# Fitting a helical minibinder to an ArsR family regulator

How does a small protein grip a surface that mixes charged, polar and oily groups within a few helical turns? Covering a polar group costs it contact with water, so a binder must offer something in exchange while also matching the surface's shape. Our target, an ArsR family transcriptional regulator from Propionibacteriales, poses this problem with a site where arginines, lysines, histidines and threonines lie alongside leucines and a proline.

Target sequence: MPKPLPVIELAPAGGACCAPLADAPLTAEQAEELAVRLKAIADPTRLRLLSLMLASPGMQACTCDLTEPLGLTQPTITHHLRKLAAAGLVVPERRVGNFTYYRVVSDALTGLAGIFAPVTAT

Starting binder: GEFRRFKRRAERQMRYIEDVAERIRRGELSRREIYREATIIFARLDYVEDYLDEVDRDPDVSRREKREVRRIVREFERKVDNFDEAEMAAAN

Modelled complex:
């Protein structure tokens, strides 16, 4: 049976994971951690940032490449990237001159993508 | 006291942010001026968010005052969101 499922990593505080909600009731702590991640993406600008980054090679982007598509200045882009980073959704990876490359944390987004998956109600 | 000064300052800053957003929509600011305003606005946002964190951790602050600080910070965040929208609109 060729069905290797990705291993769901144990998340530290702020990095919660990621079984569908229907699989088991969340603890209060799990709900708080998940809510932090959901609140960080519940913003039109931060969704557009993630969309651009996910479309880019290596799921990363320079702050310099994000200003023009969004019509935002670099301080505004940096603010939003810091909000995503605080929620564990992106990380700063390297600097080139005055610009920082951020990369999407794939496991965090894959986990969020699966939380609303239905469970067979039998 | 300290909460009343915080509230007055935050309310003045929110009016300032609204004014900047409106001037951006009217095309009254250059890209360089918008960059400078964004730097100031996000430094102010950092300050009000830090104040909320401090207040939330202080057991001597009443639940009523904690709720008021949270309400003010959420309103401040909404004003900053409007500033972001004005930036995006002006870039078109």
């Amino acid at each position: 049976m060729p069905k290797p499922l990705p291993v769901i990593e144990l998340a530290p505080a702020g990095g919660a994971c990621c079984a569908p909600l229907a699989d088991a009731p969340l603890t209060a702590e799990q709900a708080e951690e998940l809510a932090v991640r959901l609140k960080a993406i519940a913003d039109p600008t931060r969704l557009r940032l993630l969309s651009l980054m996910l479309a880019s090679p290596g799921m990363q982007a320079c702050t310099c490449d994000l200003t023009e598509p969004l019509g935002l200045t670099q301080p505004t882009i940096t603010h939003h990237l810091r909000k995503l980073a605080a929620a564990g959704l992106v990380v700063p990876e390297r600097r080139v001159g005055n610009f920082t490359y951020y990369r999407v944390v794939s496991d965090a987004l894959t986990g969020l993508a699966g939380i609303f998956a239905p469970v067979t109600a039998t | 006291g300290e909460f009343r000064r915080f509230k007055r300052r935050a309310e003045r800053q929110m009016r300032y942010i609204e004014d900047v957003a409106e001037r951006i929509r009217r095309g009254e600011l250059s890209r360089r001026e918008i960059y400078r305003e964004a730097t100031i606005i996000f430094a102010r946002l950092d300050y009000v968010e830090d104040y909320l964190d401090e207040v939330d951790r202080d057991p001597d602050v009443s639940r009523r005052e904690k709720r008021e600080v949270r309400r003010i910070v959420r309103e401040f965040e909404r004003k900053v969101d409007n500033f972001d929208e004005a930036e995006m609109a002006a870039a078109n």

Every structure and outcome here is a computed view of the interface, with no laboratory measurement behind it. Each round makes edits to the reference, meaning the best design so far. Residues belong to the binder unless identified as the target's.

At the start, Tyr35, Ala38 and Phe42 on the binder's second helix lie along the target's Thr73, Pro75, Thr76 and His79. On the third helix, Asp84 hydrogen bonds to target His80, and Glu87 to target Thr73 and Thr76.

## The two contact helices

Round 1. Which way does affinity for the target move with Phe42Ile + Asp84Ser + Met88Arg?

Prediction: Upward, and this design becomes the reference.

Ile42 keeps the phenylalanine's contact with target His79 and trades target Thr76 for Pro75. Ser84 preserves the hydrogen bond to target His80 without a charge. Arg88 gives up methionine's packing against target Leu72 and sits near the like charge of target Arg48. Elsewhere, Val80 meets target His79, while Glu77 and Asp81 gain salt bridges to target Lys83 and Arg46. Smaller side chains may let the third helix settle in, though no single edit can be credited.

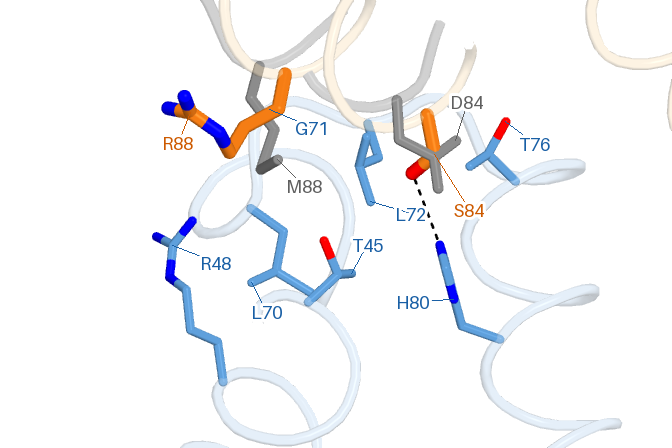
Met88Arg and Asp84Ser, old side chains in gray and new in orange, with target residues including Arg48, Leu72 and His80 in blue. The close-ups each come from a single predicted structure, whose polar contacts are dashed; the discussion ignores those that don't recur across predictions.

Round 2. Would Ile34Gln + Asp46Gln + Asp53Ala count as affinity maturation?

Prediction: No, it erodes affinity, and the reference stands.

Asp46's salt bridge to target Arg82 becomes a hydrogen bond from neutral Gln46. Position 34 only grazes target Thr73 either way, and position 53 has no lasting target contact. The lost charge pair is a tempting explanation, but either companion edit could be responsible.

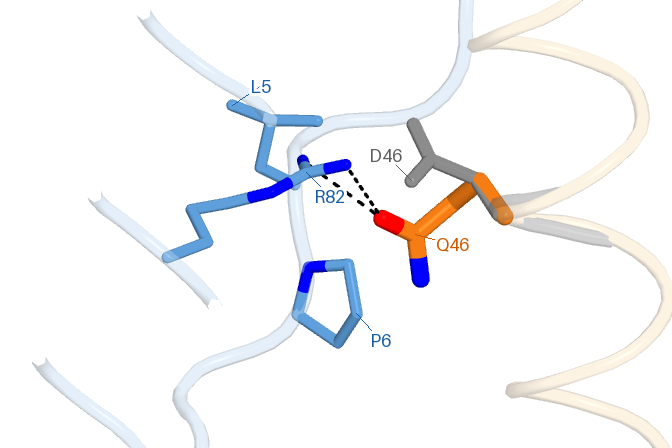
Asp46Gln with target Leu5, Pro6 and Arg82, the old binder overlaid on the new pose.

Round 3. Is Tyr35Asn + Ala38Arg + Glu77Asp favorable or unfavorable for binding?

Prediction: Strongly unfavorable, so the edits are dropped.

The variant cannot be placed reliably on the target. In the reference, Tyr35 covers target Thr73 and Pro75, Ala38 sits against that same proline, and Glu77 pairs with target Lys83. A proline ring offers a nonpolar surface, which asparagine may cover poorly and arginine may crowd.

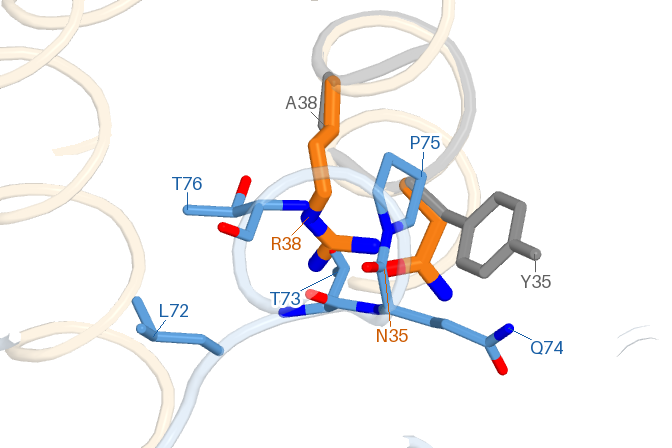
Ala38Arg and Tyr35Asn, overlaid on the reference pose, with target Thr73, Pro75 and Thr76.

Round 4. Suppose the reference acquires Arg5Glu + Ile34Gln: where does binding go?

Prediction: Downward, most likely, and we keep the reference.

Arg5, on the first helix, has no regular target partner, and Ile34 merely brushes target Thr73. These contacts do not explain why the variant's placement becomes uncertain. Ile34Gln has now appeared in two setbacks, though never alone.

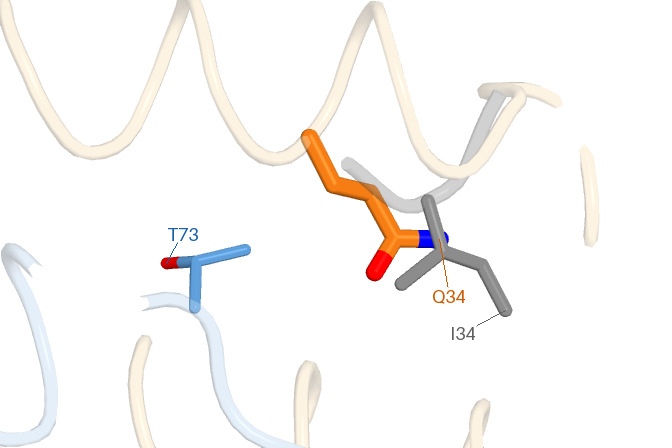
Ile34Gln beside target Thr73.

## Around the target's histidines and arginines

Round 5. Does Asp81Ser + Phe83Asp + Ser84Leu hurt binding?

Prediction: Yes, severely, and the reference is unchanged.

No dependable binding arrangement emerges. The edits remove the charge that pairs with target Arg46 and the hydroxyl that bonds to target His80. Phe83 hardly reaches target Thr76, but exchanging its ring for a charge could disturb the binder's own packing.

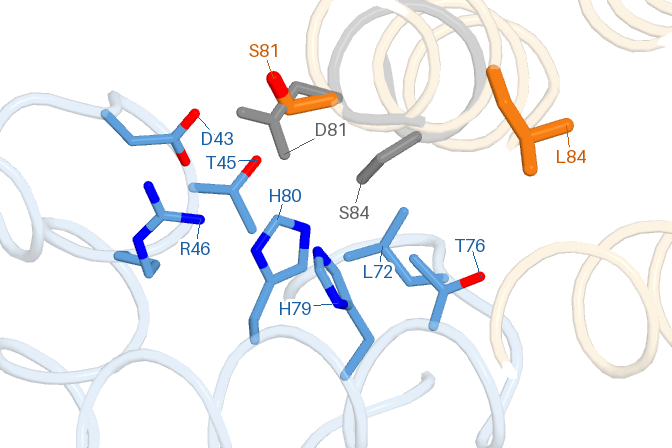
Asp81Ser and Ser84Leu, overlaid on the reference pose, with target Asp43, Arg46, His79 and His80.

Round 6. In which direction does Ala43Pro + Asp46Gln move affinity?

Prediction: Upward, and both edits carry forward.

Gln46 surrenders the salt bridge and only skims target Arg82, so that charge pair is evidently dispensable here, which weakens our tempting explanation for round 2. Position 43 has no lasting target contact before or after. However, Ile42 adds packing against target Thr76, and Arg88 is no longer close to the charge of target Arg48. Proline usually strains a helix, and here it may reshape one usefully, but its effect is not isolated.

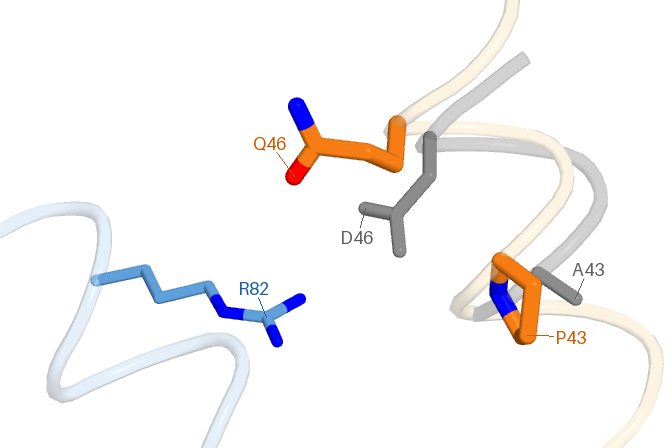
Asp46Gln and Ala43Pro with target Arg82.

Round 7. Would Arg31Tyr + Asp81Tyr mature the binder's affinity?

Prediction: No, affinity erodes sharply, and neither edit is kept.

In the reference, Arg31 hydrogen bonds to the backbone of target Gly71. Asp81, although near the like charge of target Asp43, pairs with target Arg46 and hydrogen bonds to target His79. A bulky, neutral tyrosine probably suits that polar cluster poorly, though the variant's position is too uncertain to show it.

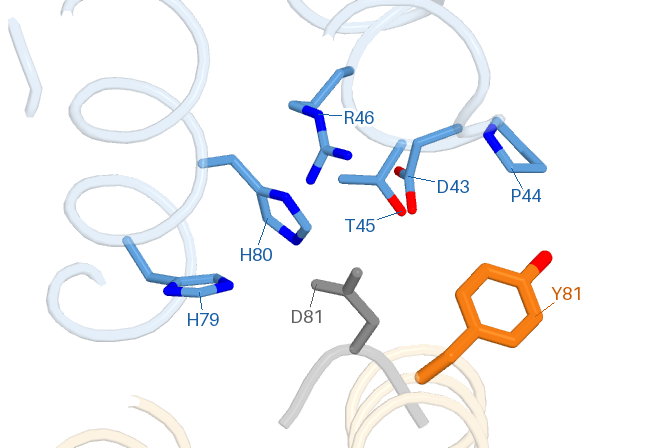
Asp81Tyr with target Asp43, Arg46, His79 and His80.

Round 8. Should we call Ile42Ser + Ser84His + Arg88Phe favorable or unfavorable?

Prediction: Unfavorable by a wide margin, so the reference stays.

The variant lacks a trustworthy docking position. Ile42 spans the target's Pro75, Thr76 and His79, a patch that serine probably cannot fill, while histidine may be too large for Ser84's place beside target His80. Arg88 has only glancing contacts to lose.

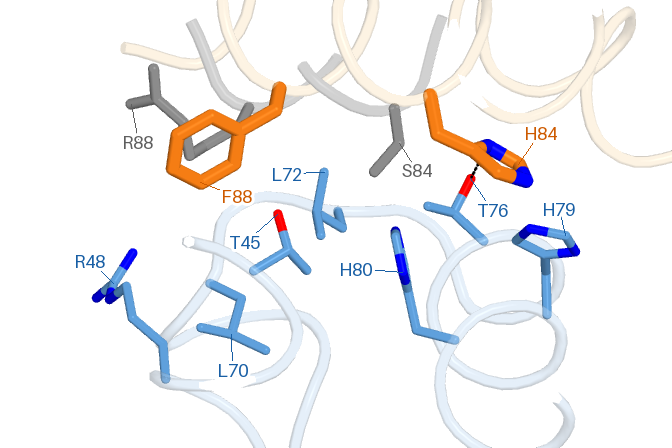
Ser84His and Arg88Phe with target Arg48, Leu72 and His80.

Round 9. If the reference takes on Ala38Leu + Asp81Gln + Glu85His, which way does binding move?

Prediction: Steeply downward, most likely, and the edits are set aside.

With no secure placement, we reason from the old contacts. Leucine is nonpolar like Ala38, but may be too big against target Pro75. Gln81 could hydrogen bond, yet cannot form a salt bridge with target Arg46. Glu85 only grazes target Thr45.

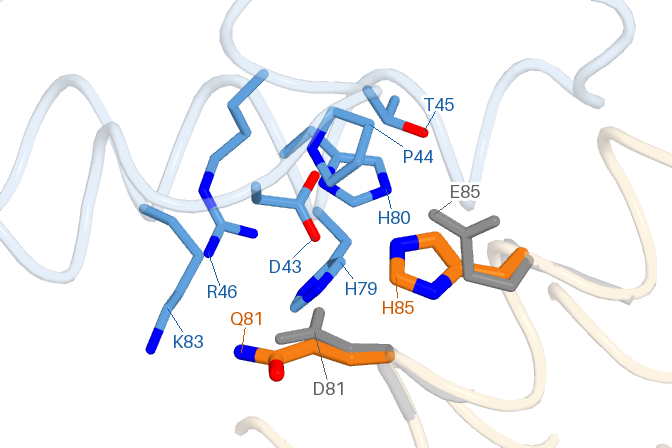
Asp81Gln and Glu85His, overlaid on the reference pose, with target Asp43, Thr45, Arg46 and His79.

## The interface and its flanks

Round 10. Does Arg36Asp + Phe76Trp + Asn82Asp harm binding?

Prediction: No, it helps, giving us a new reference.

None of these positions holds a steady target contact before or after, so the effect appears indirect. Target Arg82 gains packing from Gln46 and salt bridges from Glu49 and Asp50, while Arg31 loses its bond to target Gly71. A more negative binder may suit this basic site, although the tryptophan could also adjust internal packing.

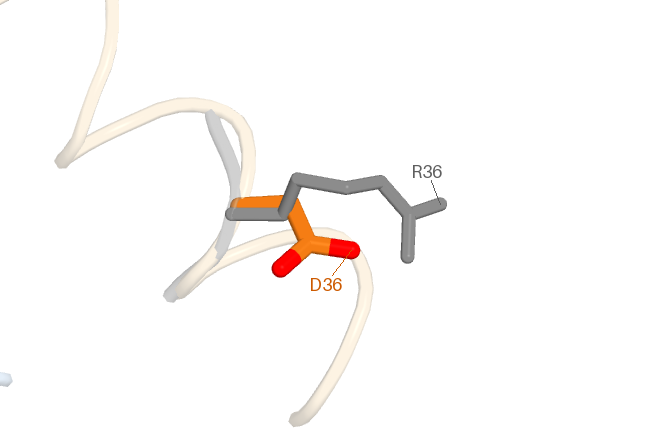
Arg36Asp, with no target residue near enough to draw.

Round 11. Where does affinity go with Gln46Asp + Glu77Gln + Ser84Asp?

Prediction: Far downward, and the reference holds.

The variant has no reliable bound position, so adding negative charge is no general recipe. Gln77 cannot keep the salt bridge to target Lys83. The aspartates replace neutral partners of target Arg82 and His80, but both made contacts in earlier designs, so any cost from them probably depends on context.

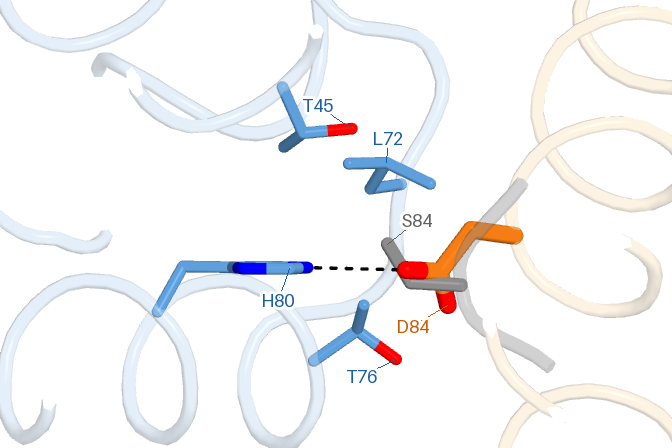
Ser84Asp with target Thr45, Leu72, Thr76 and His80.

Round 12. Is Tyr35Met + Glu77Asp + Ser84Leu an affinity-maturing combination?

Prediction: No, it erodes affinity greatly and is not retained.

The binder shifts on the target. Met35 retains target Thr73 but loses Pro75, and Leu84 leans on target His79 in place of serine's bond to target His80. Asp77 still pairs with target Lys83. Arg88 picks up target Pro44, but Ala38, Ile42 and Val80 lose their packing against the target's Pro75, Thr76 and His79, respectively. Suspicion therefore falls more on positions 35 and 84 than on the shortened acid.

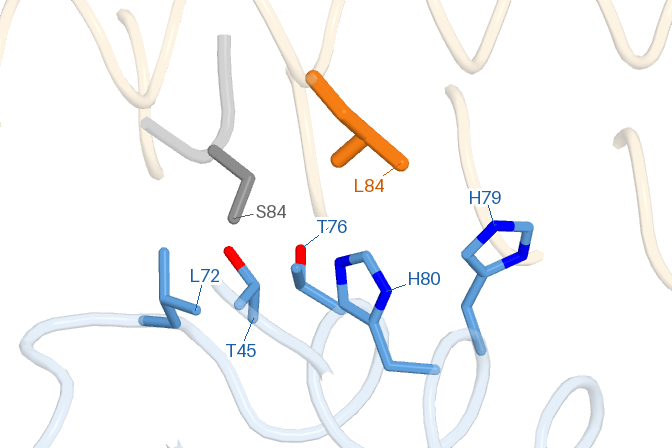
Ser84Leu with target Thr76, His79 and His80.

## Along the target's proline and threonines

Round 13. Is Ala38Asn + Gln46Trp favorable for binding, or unfavorable?

Prediction: Highly unfavorable, leaving the reference in place.

Asparagine brings a larger, polar group to Ala38's contact with target Pro75, and tryptophan brings bulk where Gln46 rests against target Arg82. Either could spoil the fit, and the variant's placement is too doubtful to tell us which.

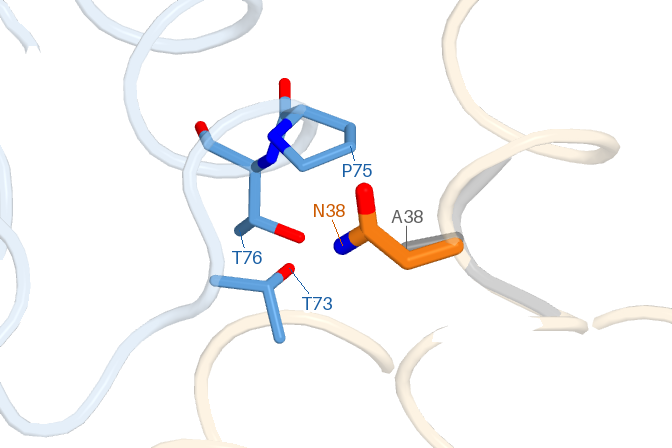
Ala38Asn, overlaid on the reference pose, with target Thr73, Pro75 and Thr76.

Round 14. Imagine adding Glu2Asp + Thr39Ala + Arg74Glu to the reference: how does binding respond?

Prediction: It most likely rises, and all three edits carry forward.

Position 2 remains without a target partner, and Ala39 brushes target Pro75 as threonine did. Glu74 newly grazes target Lys39, so the charge reversal may add attraction. Meanwhile, Arg88 again approaches the like charge of target Arg48. Such light contacts do not clearly explain the gain.

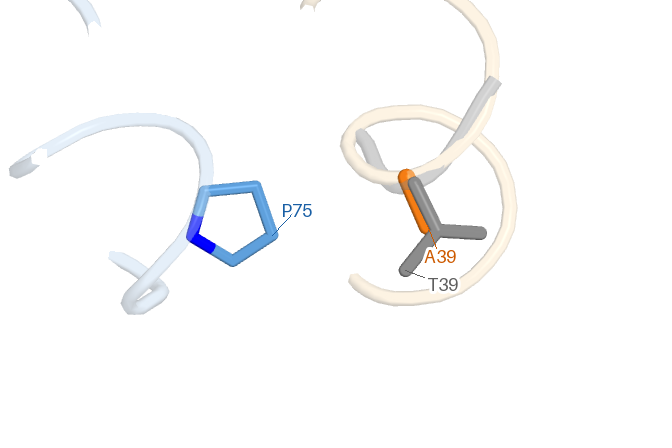
Thr39Ala beside target Pro75.

Round 15. Does binding suffer with Gln13Gly + Asp56Glu + Glu85Asp?

Prediction: Yes, it does, and we stay with the reference.

Positions 13 and 56 have no persistent target contacts, and either acid at 85 just reaches target Thr45. The contacts offer no explanation, although flexible glycine might destabilize the first helix.

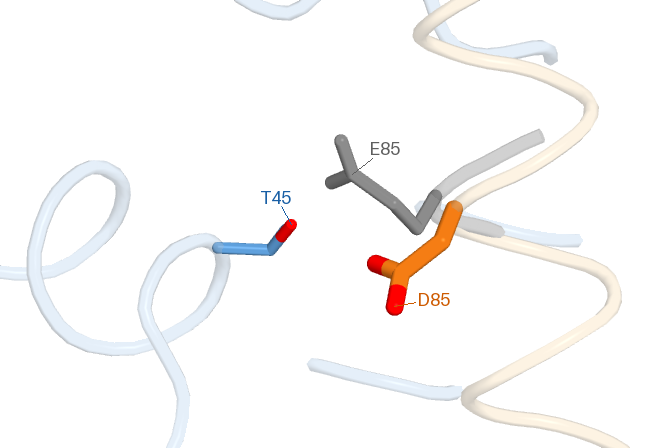
Glu85Asp beside target Thr45.

Round 16. Which way does Ile42Met + Glu87Asp + Arg88Asn send affinity?

Prediction: A long way down, so the edits are discarded.

Glu87 lies against the target's Leu72, Thr73 and Thr76, hydrogen bonding to both threonine side chains and the backbone of target Thr73. Aspartate, one carbon shorter, may fall short of this network, and flexible methionine may fit Ile42's patch less well. Any relief from removing Arg88's charge near target Arg48 appears insufficient. The variant has no convincing placement against which to check these ideas.

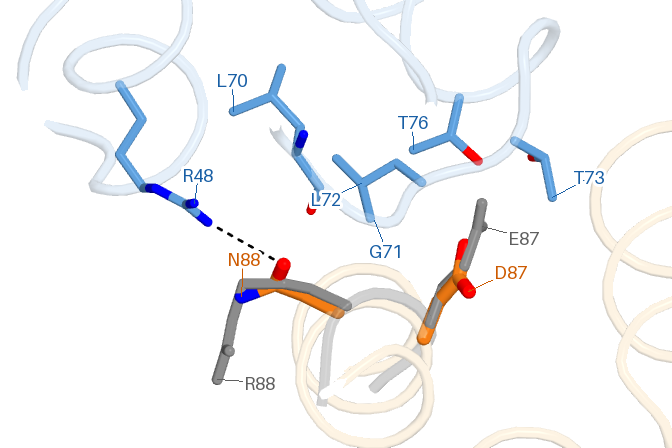
Glu87Asp and Arg88Asn with target Arg48, Leu72, Thr73 and Thr76.

## The whole binding surface

The best design overall comes from round 14 and combines the edits of rounds 1, 6, 10 and 14. Its interface is modelled with confidence, and it is predicted to bind far better than the start.

Final binder: GDFRRFKRRAERQMRYIEDVAERIRRGELSRREIYDEAAIIIPRLQYVEDYLDEVDRDPDVSRREKREVRRIVEEWERKVDDFSEAERAAAN

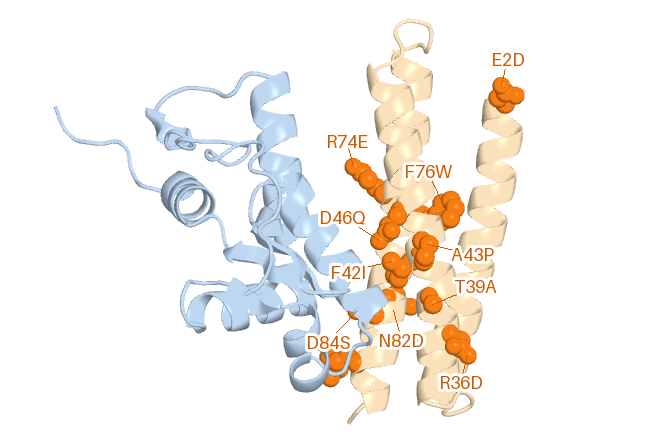
The final complex, with the target in pale blue, the binder in pale orange and side chains that differ from the start as orange spheres.

What does this target want from a binder? Around the target's Pro75, the predictions favor closely fitted nonpolar groups: aromatic Tyr35, small Ala38 and branched Ile42, with Val80 against target His79. For hydrogen bonding, they favor small Ser84 beside target His80 and the full reach of Glu87 toward target Thr73 and Thr76. They also favor acids facing particular bases: Asp81 at target Arg46, Glu77 at target Lys83, and Glu49 and Asp50 at target Arg82, where neutral Gln46 adds packing.

Because the edits come in groups, the advice for each position is an inference. The predictions argue against enlarging Ala38, putting bulk at Ser84, neutralizing Asp81 or removing Tyr35's ring, and, on thinner evidence, against shortening Glu87.